Biochemist: The target is a DUF86 domain-containing protein from a Dehalococcoidia bacterium: MYNNQRDWRLRLSDIRDSAEKVLRYVQGMDFDTFSQDQRTIDAVIRNFEIIGEAARHVPDEFKSAHSHISWRETTRMRNRLIHGYFGVNVAIVWDTIVNDLPPLLSSIRELVESHPYTTDHN

The starting antibody Fv, numbered sequentially along each chain, is: VH: EVHLLESGGNLVQPGGSLRLSCAASGFTLSNHDMSWVRQAPGKGLEWVSGVRGSGTKTDYADAVKGRFTITRDNSKNTLYLQMNSLRAEDTAIYYCAKKVGFTSKDRSSSWGQGTLVTVSS VL: DIQMTQSPSSLSASVGDRVTITCQASQDILYFLAWYQQKPGKAPELRIYDATNLATGVPSRFSGSGSGTDFTFTISSLQPEDIATYYCQQRMQLPSTFGPGTKVDIK

Co-folded model of the target and the binder:
């Protein structure tokens, strides 16, 4: 079984792509508009799950070398939005999008550019 | 309509303390990221401190860390800045601002008119 | 911290002229840039948010462009009431730093 062996550098691209999607989905919104848009909320949560899963597959050694990124919080991105019995807290989702996601995306874009994936073997 | 009104600026001696207030109307302050921004005479704008709308996190510029404390009283819809151990370089007009994030079609980026703090012997 | 620069530091132009101000960030700030107008003795007022969007009630002669590290603020036809200092601000991360400002005067 192979699908779990995706090159970890592609996981950086997965984080980047999903973070970009979230920012695109909410562009031009405020909290009041976002909190009433269940379709967009669901799409954001799905992309947080993708980000968390991709971050889980980044090697621990790489995470240690780039500790300016909160890898633990990135891996757990979906989980911090959930309050047990109360389900998803939309205010925390919004706070995460506005305050945490932009610095993460900027940092990940730099890492993707500095660690390019290539299939060519010479 | 969004309105922010700063008060509490005064002349104080170095080492003194002062508390600034920012009364908000036209929006619920606890749902928005809020900040204090200052401007020394003839100088540019400098971000001082902020609090997230979720209410769980505050941040400070290095120049004021450990001396200034931002707080929020939701029952009065009012933001505060407690300033201790004041220095001459803290002399500025202090503005209360709704922190700019993803902005709405509304007046999401309102600033108050400012309150002057002068730190002088 | 993200350093913000602006160019020019000041300019003079005639009524009706096109005015262009640039802002540069020391690192990628995506589109999280705001432009403010500050008239003497007054608080700053938002003109552009998210690099390109006009704030509510702002005249259409104002516009913004750019992403990443390089941003431009444009007044398509300068009016007497546009005399002010203009600041950019990055809104991506704390501290939410400002550019040094550009003073715009009428000849």
């Amino acid at each position: 079984m192979y699908n779990n062996q995706r090159d970890w550098r592609l996981r950086l691209s997965d984080i980047r792509d999903s973070a970009e999607k979230v920012l695109r989905y909410v562009q031009g919104m405020d909290f009041d508009t976002f909190s009433q848009d269940q379709r967009t909320i669901d799409a954001v949560i799905r992309n947080f799950e993708i980000i968390g899963e991709a971050a889980r597959h980044v090697p621990d050694e790489f995470k240690s070398a780039h500790s300016h990124i909160s890898w633990r919080e990135t891996t757990r991105m979906r989980n911090r939005l959930i309050h047990g019995y109360f389900g998803v807290n939309v205010a925390i989702v919004w706070d995460t999008i506005v305050n945490d996601l932009p610095p993460l995306l900027s940092s990940i874009r730099e890492l993707v550019e500095s660690h390019p994936y290539t299939t060519d073997h010479n | 309509e969004v309105h922010l009104l700063e008060s509490g600026g005064n002349l104080v001696q170095p080492g003194g303390s002062l508390r600034l207030s920012c009364a908000a109307s036209g929006f619920t302050l606890s749902n928005h990221d809020m900040s204090w921004v200052r401007q020394a005479p003839g100088k540019g704008l400098e971000w001082v401190s902020g609090v997230r709308g979720s209410g769980t996190k505050t941040d400070y510029a290095d120049a004021v860390k450990g001396r200034f404390t931002i707080t929020r009283d939701n029952s009065k819809n009012t933001l505060y800045l407690q300033m201790n151990s004041l220095r001459a370089e803290d002399t500025a007009i202090y503005y209360c601002a709704k922190k700019v994030g993803f902005t709405s079609k509304d007046r999401s980026s309102s600033w108050g008119q400012g309150t002057l703090v002068t730190v002088s012997s | 911290d993200i350093q913000m620069t602006q160019s020019p530091s000041s300019l003079s132009a005639s009524v009706g002229d096109r005015v262009t101000i640039t802002c540069q960030a020391s690192q990628d700030i995506l589109y999280f840039l705001a432009w403010y107008q500050q008239k003497p003795g007054k608080a700053p007022e938002l003109r552009i948010y998210d690099a390109t969007n006009l704030a509510t009630g702002v005249p259409s002669r104002f516009s913004g462009s750019g992403s990443g590290t390089d941003f431009t603020f444009t007044i398509s036809s300068l009016q007497p009431e546009d005399i002010a200092t203009y600041y950019c601000q990055q809104r991506m991360q704390l501290p939410s730093t400002f550019g040094p400002g550009t003073k715009v005067d009428i000849k």

Structural biologist: Every structure and effect we discuss is computed rather than measured.

Biochemist: Take L:Y31R, with L: marking the light chain and H: the heavy. The tyrosine rests against target Q27. Does this change favour binding?

Structural biologist: It strongly disfavours predicted binding, and no reliable pose emerges. A flat ring may suit that spot better than a flexible, charged chain.

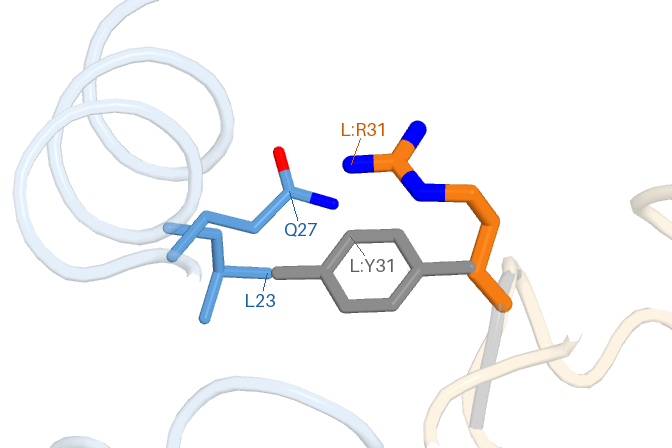
L:Y31R overlaid on the earlier pose near target L23 and Q27, with the old side chain gray, the new orange and target residues blue. Dashes in these pictures mark polar contacts in a single prediction; only those that persist from model to model count as bonds in the text.

Biochemist: In H:S104E+L:L30T, the serine touches target D30, and the leucine target L105 and R109. Is affinity gained or lost?

Structural biologist: Predicted affinity drops sharply, leaving the pose uncertain. Glutamate might repel D30, and threonine offers less hydrophobic surface; either could be responsible.

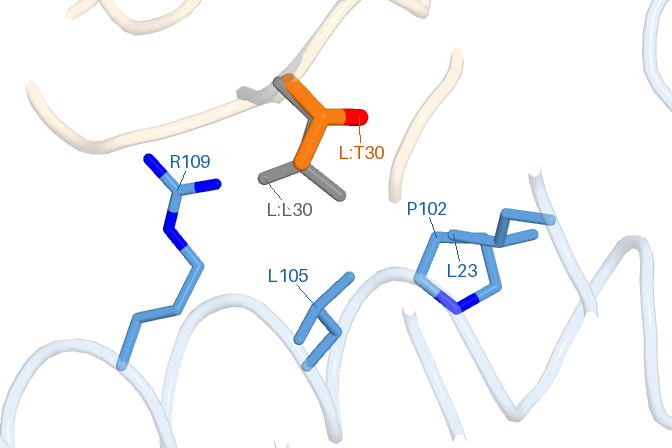
L:L30T overlaid near target L23, P102, L105 and R109.

Biochemist: Could L:L30F+L:Y31E boost binding? Those positions meet target L105, R109 and Q27.

Structural biologist: No, predicted binding is far weaker, without a trustworthy pose. Phenylalanine may be too bulky, or the tyrosine ring may be missed.

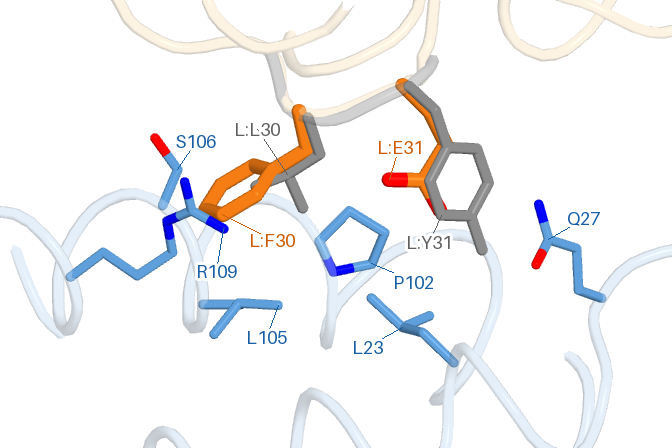
L:L30F+L:Y31E overlaid near target L23, Q27, L105 and R109.

Biochemist: L:D28 forms a salt bridge with target R109 and a backbone hydrogen bond with S106, while L:M92 lies against target P102, P103 and S106. Is L:D28N+L:M92Q favourable?

Structural biologist: It is heavily disfavoured in the model, which cannot place the antibody reliably. Asparagine lacks the bridging charge, and glutamine is more polar beside the prolines. Both may matter.

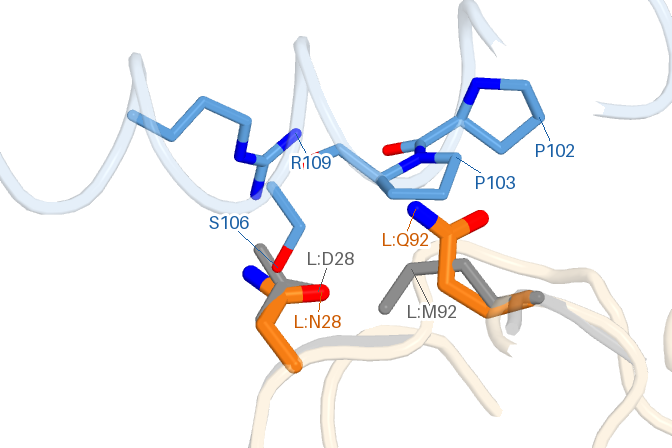
L:D28N+L:M92Q overlaid near target P102, P103, S106 and R109.

Biochemist: Does L:D28N+L:Y31T gain or lose affinity, given the old contacts with target S106, R109 and Q27?

Structural biologist: A large loss is predicted, again with no dependable pose. Charge and ring disappear together, so I can't apportion it.

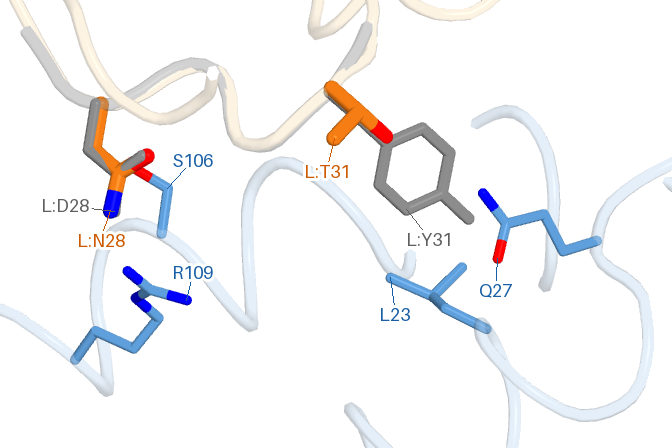
L:D28N+L:Y31T overlaid near target L23, Q27, S106 and R109.

Biochemist: Could H:G101S+L:Q27P help? The glycine has no consistent contact, and the glutamine only grazes target S106.

Structural biologist: No, predicted binding stays about level. The serine brushes target M29 and V98, and the proline makes no lasting contact, so both seem peripheral. The starting design remains the current lead.

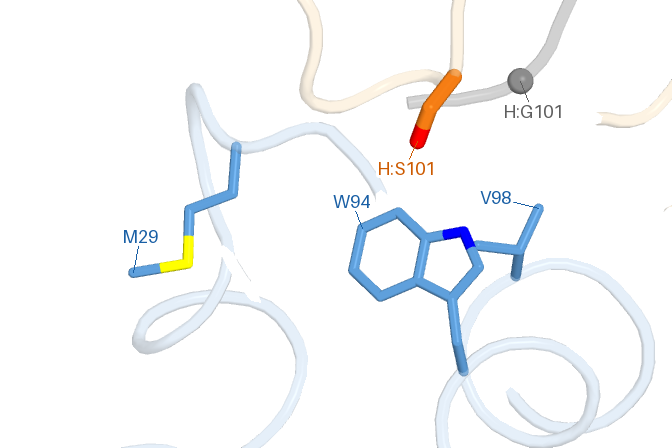
H:G101S near target M29, W94 and V98.

Biochemist: H:R52 forms salt bridges with target D95 and D100 and leans on N99. Comment on H:R52I.

Structural biologist: It greatly disfavours modelled binding, and the pose becomes unreliable. Isoleucine presumably leaves that acidic patch without its positive partner.

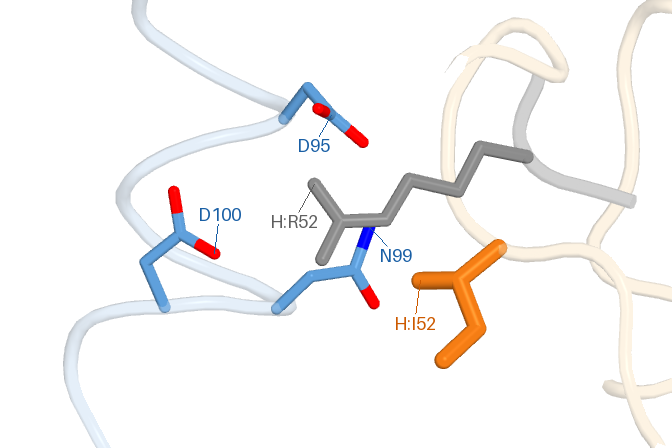
H:R52I near target D95, N99 and D100.

Biochemist: And affinity with H:R52W+H:G101L, replacing the same arginine and the noncontacting glycine?

Structural biologist: The prediction is much worse, with no credible pose. Tryptophan cannot form salt bridges either, though the leucine may contribute.

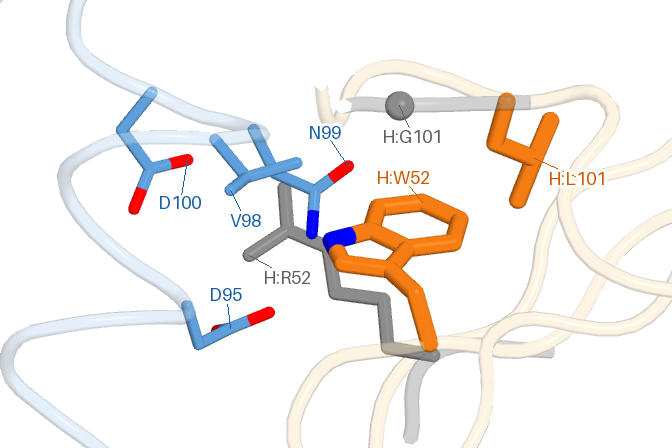
H:R52W+H:G101L overlaid near target D95, V98, N99 and D100.

Biochemist: Could H:D33Y+L:D28V boost binding? H:D33 hydrogen-bonds to target N99 but sits near the like-charged D95; L:D28 holds target S106 and R109.

Structural biologist: No, expect far weaker binding; the pose is unresolved. Valine gives up the salt bridge, and tyrosine may be too large.

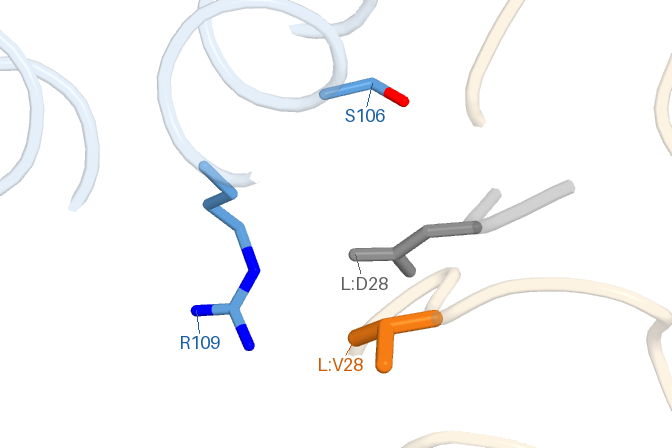
L:D28V near target S106 and R109.

Biochemist: In H:S54F+H:S104R, the serines touch target D95 and D30 respectively. Is that favourable?

Structural biologist: It favours predicted binding and becomes the current lead. H:F54 reaches target F31 and A91, while H:R104 has no persistent contact. Elsewhere, L:L30 picks up target S106, and H:K99 loses its hydrogen bond to target N99. Burying the ring plausibly helps, but neither change is tested alone.

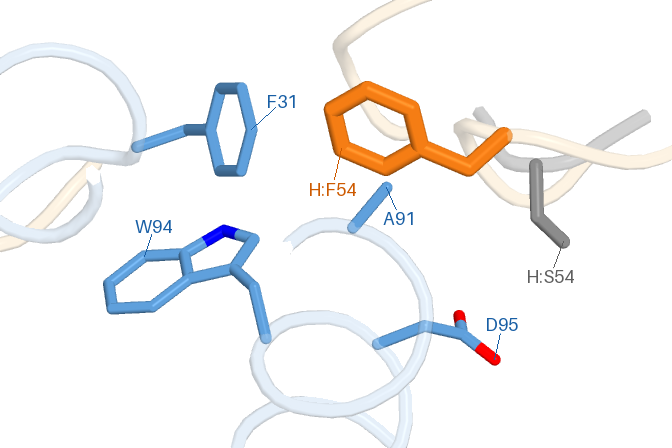
H:S54F near target F31, A91, W94 and D95.

Biochemist: Does H:K105D+L:F32Y gain or lose affinity? The lysine makes no regular contact; the phenylalanine sits against target L23 and P102.

Structural biologist: It loses a great deal in the model. L:Y32 keeps P102 but loses L23, and H:D105 stays off the target. The hydroxyl may be unwelcome on that hydrophobic surface, though the charge reversal could act indirectly.

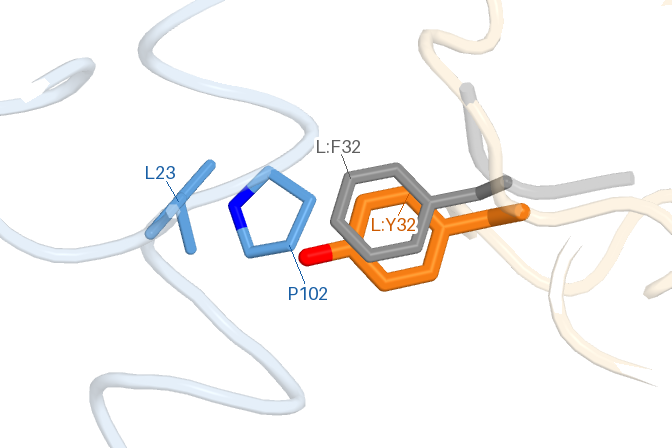
L:F32Y near target L23 and P102.

Biochemist: Could H:G53L+L:P95E boost binding? The glycine just skims target D95, and the proline has no stable contact.

Structural biologist: Yes, predicted binding improves, making this the current lead. H:L53 nestles against target W94, D95 and V98, and H:D33 is no longer close to D95. Since L:E95 doesn't engage the target, I suspect the added hydrophobic packing, without being able to isolate it.

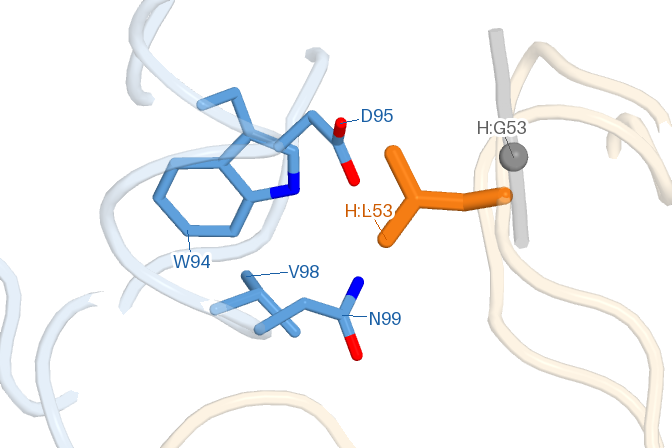
H:G53L near target W94, D95, V98 and N99.

Biochemist: H:F54 now contacts target F31, A91 and W94, while L:Y31 only brushes target L23. Is H:F54L+L:Y31F favourable or unfavourable?

Structural biologist: Neither, by prediction, so the current lead stays. H:L54 meets target A91, I92 and D95, and L:F31 settles against L23. Meanwhile H:L53 loses target V98, and H:D33 approaches D95 again. Both replacements may be adequate, or their effects may cancel.

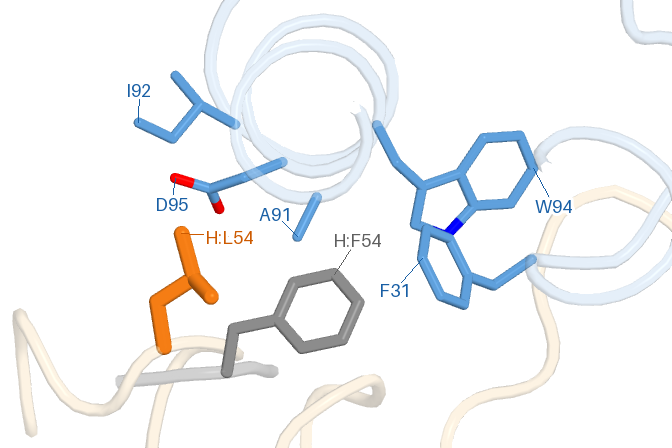
H:F54L near target F31, A91, I92, W94 and D95.

Biochemist: What happens to affinity with H:R52G+H:L53S? The arginine engages target D95, N99 and D100, the leucine W94, D95 and V98.

Structural biologist: Predicted affinity falls. Both small replacements make only glancing contact, but H:K57 takes over the salt bridges to target D95 and D100. That may explain why the loss is milder than in the other H:R52 mutants, although the background also differs.

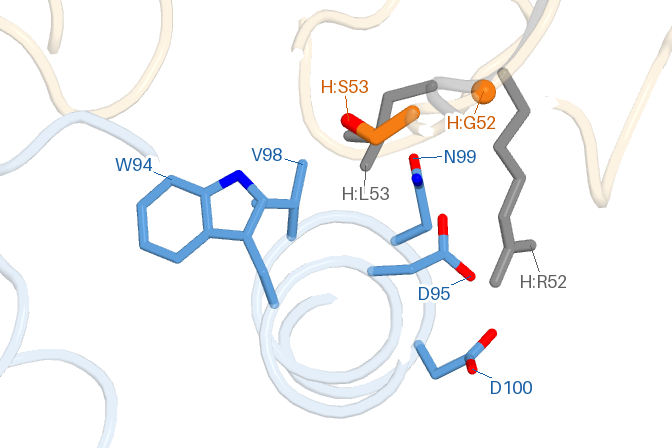
H:R52G+H:L53S near target W94, D95, V98, N99 and D100.

Biochemist: Could L:L30D+L:M92S strengthen binding? The leucine covers target P102, L105, S106 and R109, the methionine P102, P103 and S106.

Structural biologist: No, modelled binding is far poorer, with no convincing pose. Even with R109 nearby, short polar side chains probably cannot replace that hydrophobic cover.

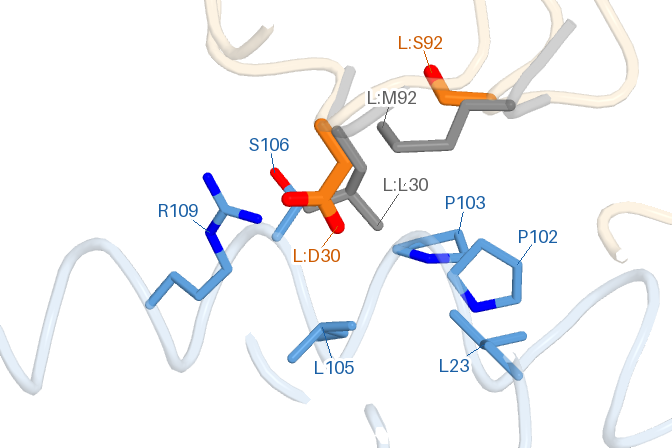
L:L30D+L:M92S overlaid near target P102, P103, L105, S106 and R109.

Biochemist: Comment on H:D33Y alone, where the aspartate hydrogen-bonds to target N99.

Structural biologist: It strongly disfavours predicted binding. Yet the tyrosine hydrogen-bonds to target D95 and N99 and presses against V98 and N99, and L:Y31 regains target Q27. H:L53 loses V98, which hints at crowding, but the contacts don't explain so large a drop.

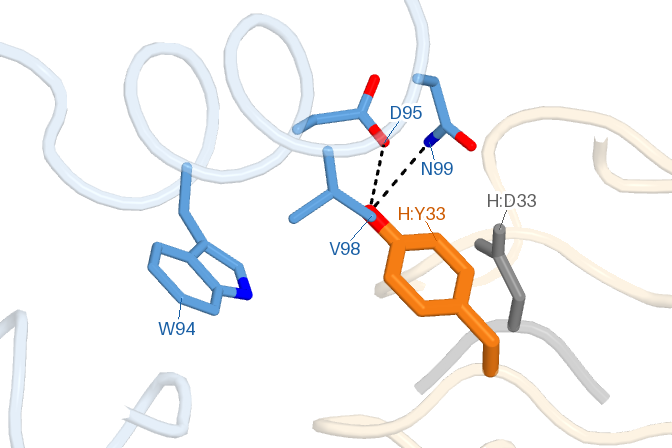
H:D33Y near target W94, D95, V98 and N99.

Biochemist: Does H:D33N, replacing that same partner of target N99, gain or lose affinity?

Structural biologist: It gains predicted affinity and becomes the current lead. Asparagine keeps the hydrogen bond, so the contacts reveal no cause. Shedding a negative charge near an acidic surface, without adding bulk, may be the benefit.

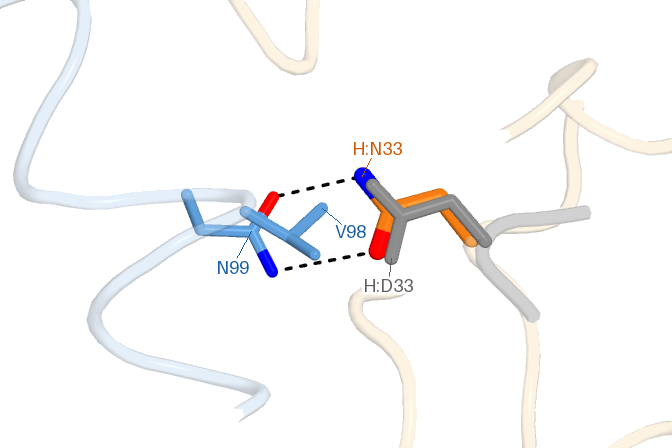
H:D33N near target V98 and N99.

Biochemist: Which design is best overall?

Structural biologist: That one, carrying H:D33N+H:G53L+H:S54F+H:S104R+L:P95E. It has a confidently modelled interface and far better predicted binding than the start: VH: EVHLLESGGNLVQPGGSLRLSCAASGFTLSNHNMSWVRQAPGKGLEWVSGVRLFGTKTDYADAVKGRFTITRDNSKNTLYLQMNSLRAEDTAIYYCAKKVGFTRKDRSSSWGQGTLVTVSS VL: DIQMTQSPSSLSASVGDRVTITCQASQDILYFLAWYQQKPGKAPELRIYDATNLATGVPSRFSGSGSGTDFTFTISSLQPEDIATYYCQQRMQLESTFGPGTKVDIK

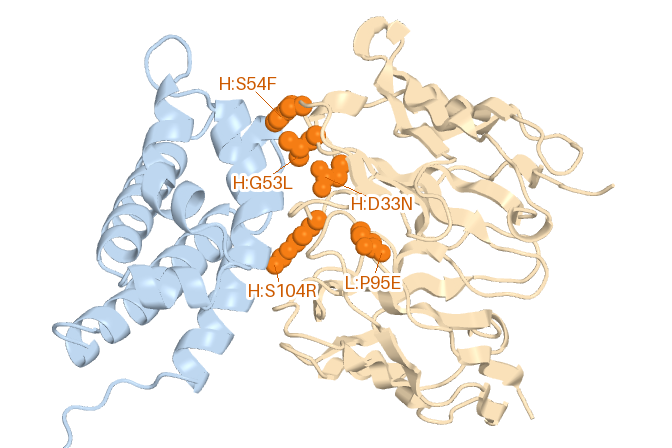
The final complex, with the target pale blue, the binder pale orange and changed side chains as orange spheres.

Biochemist: What does this target want from a binder?

Structural biologist: On the heavy chain, the predictions favour arginine at H:52 for target D95 and D100, and a compact, neutral hydrogen-bonding residue at H:33 for N99. They favour hydrophobic side chains at H:53 and H:54, against target F31, A91, W94 and V98. H:F102, never varied, contacts target V26, W94, I97 and V98 and makes backbone hydrogen bonds with G28 and M29.

On the light chain, they favour keeping L:D28 opposite target R109, an aromatic ring at L:31, and hydrophobic L:L30, L:F32 and L:M92 over target L23, P102, P103 and L105. Most of that evidence comes from paired changes, so individual roles are less certain. The predictions argue against removing the salt bridges, making those hydrophobic positions polar, or putting a bulky tyrosine at H:33, even when it adds contacts.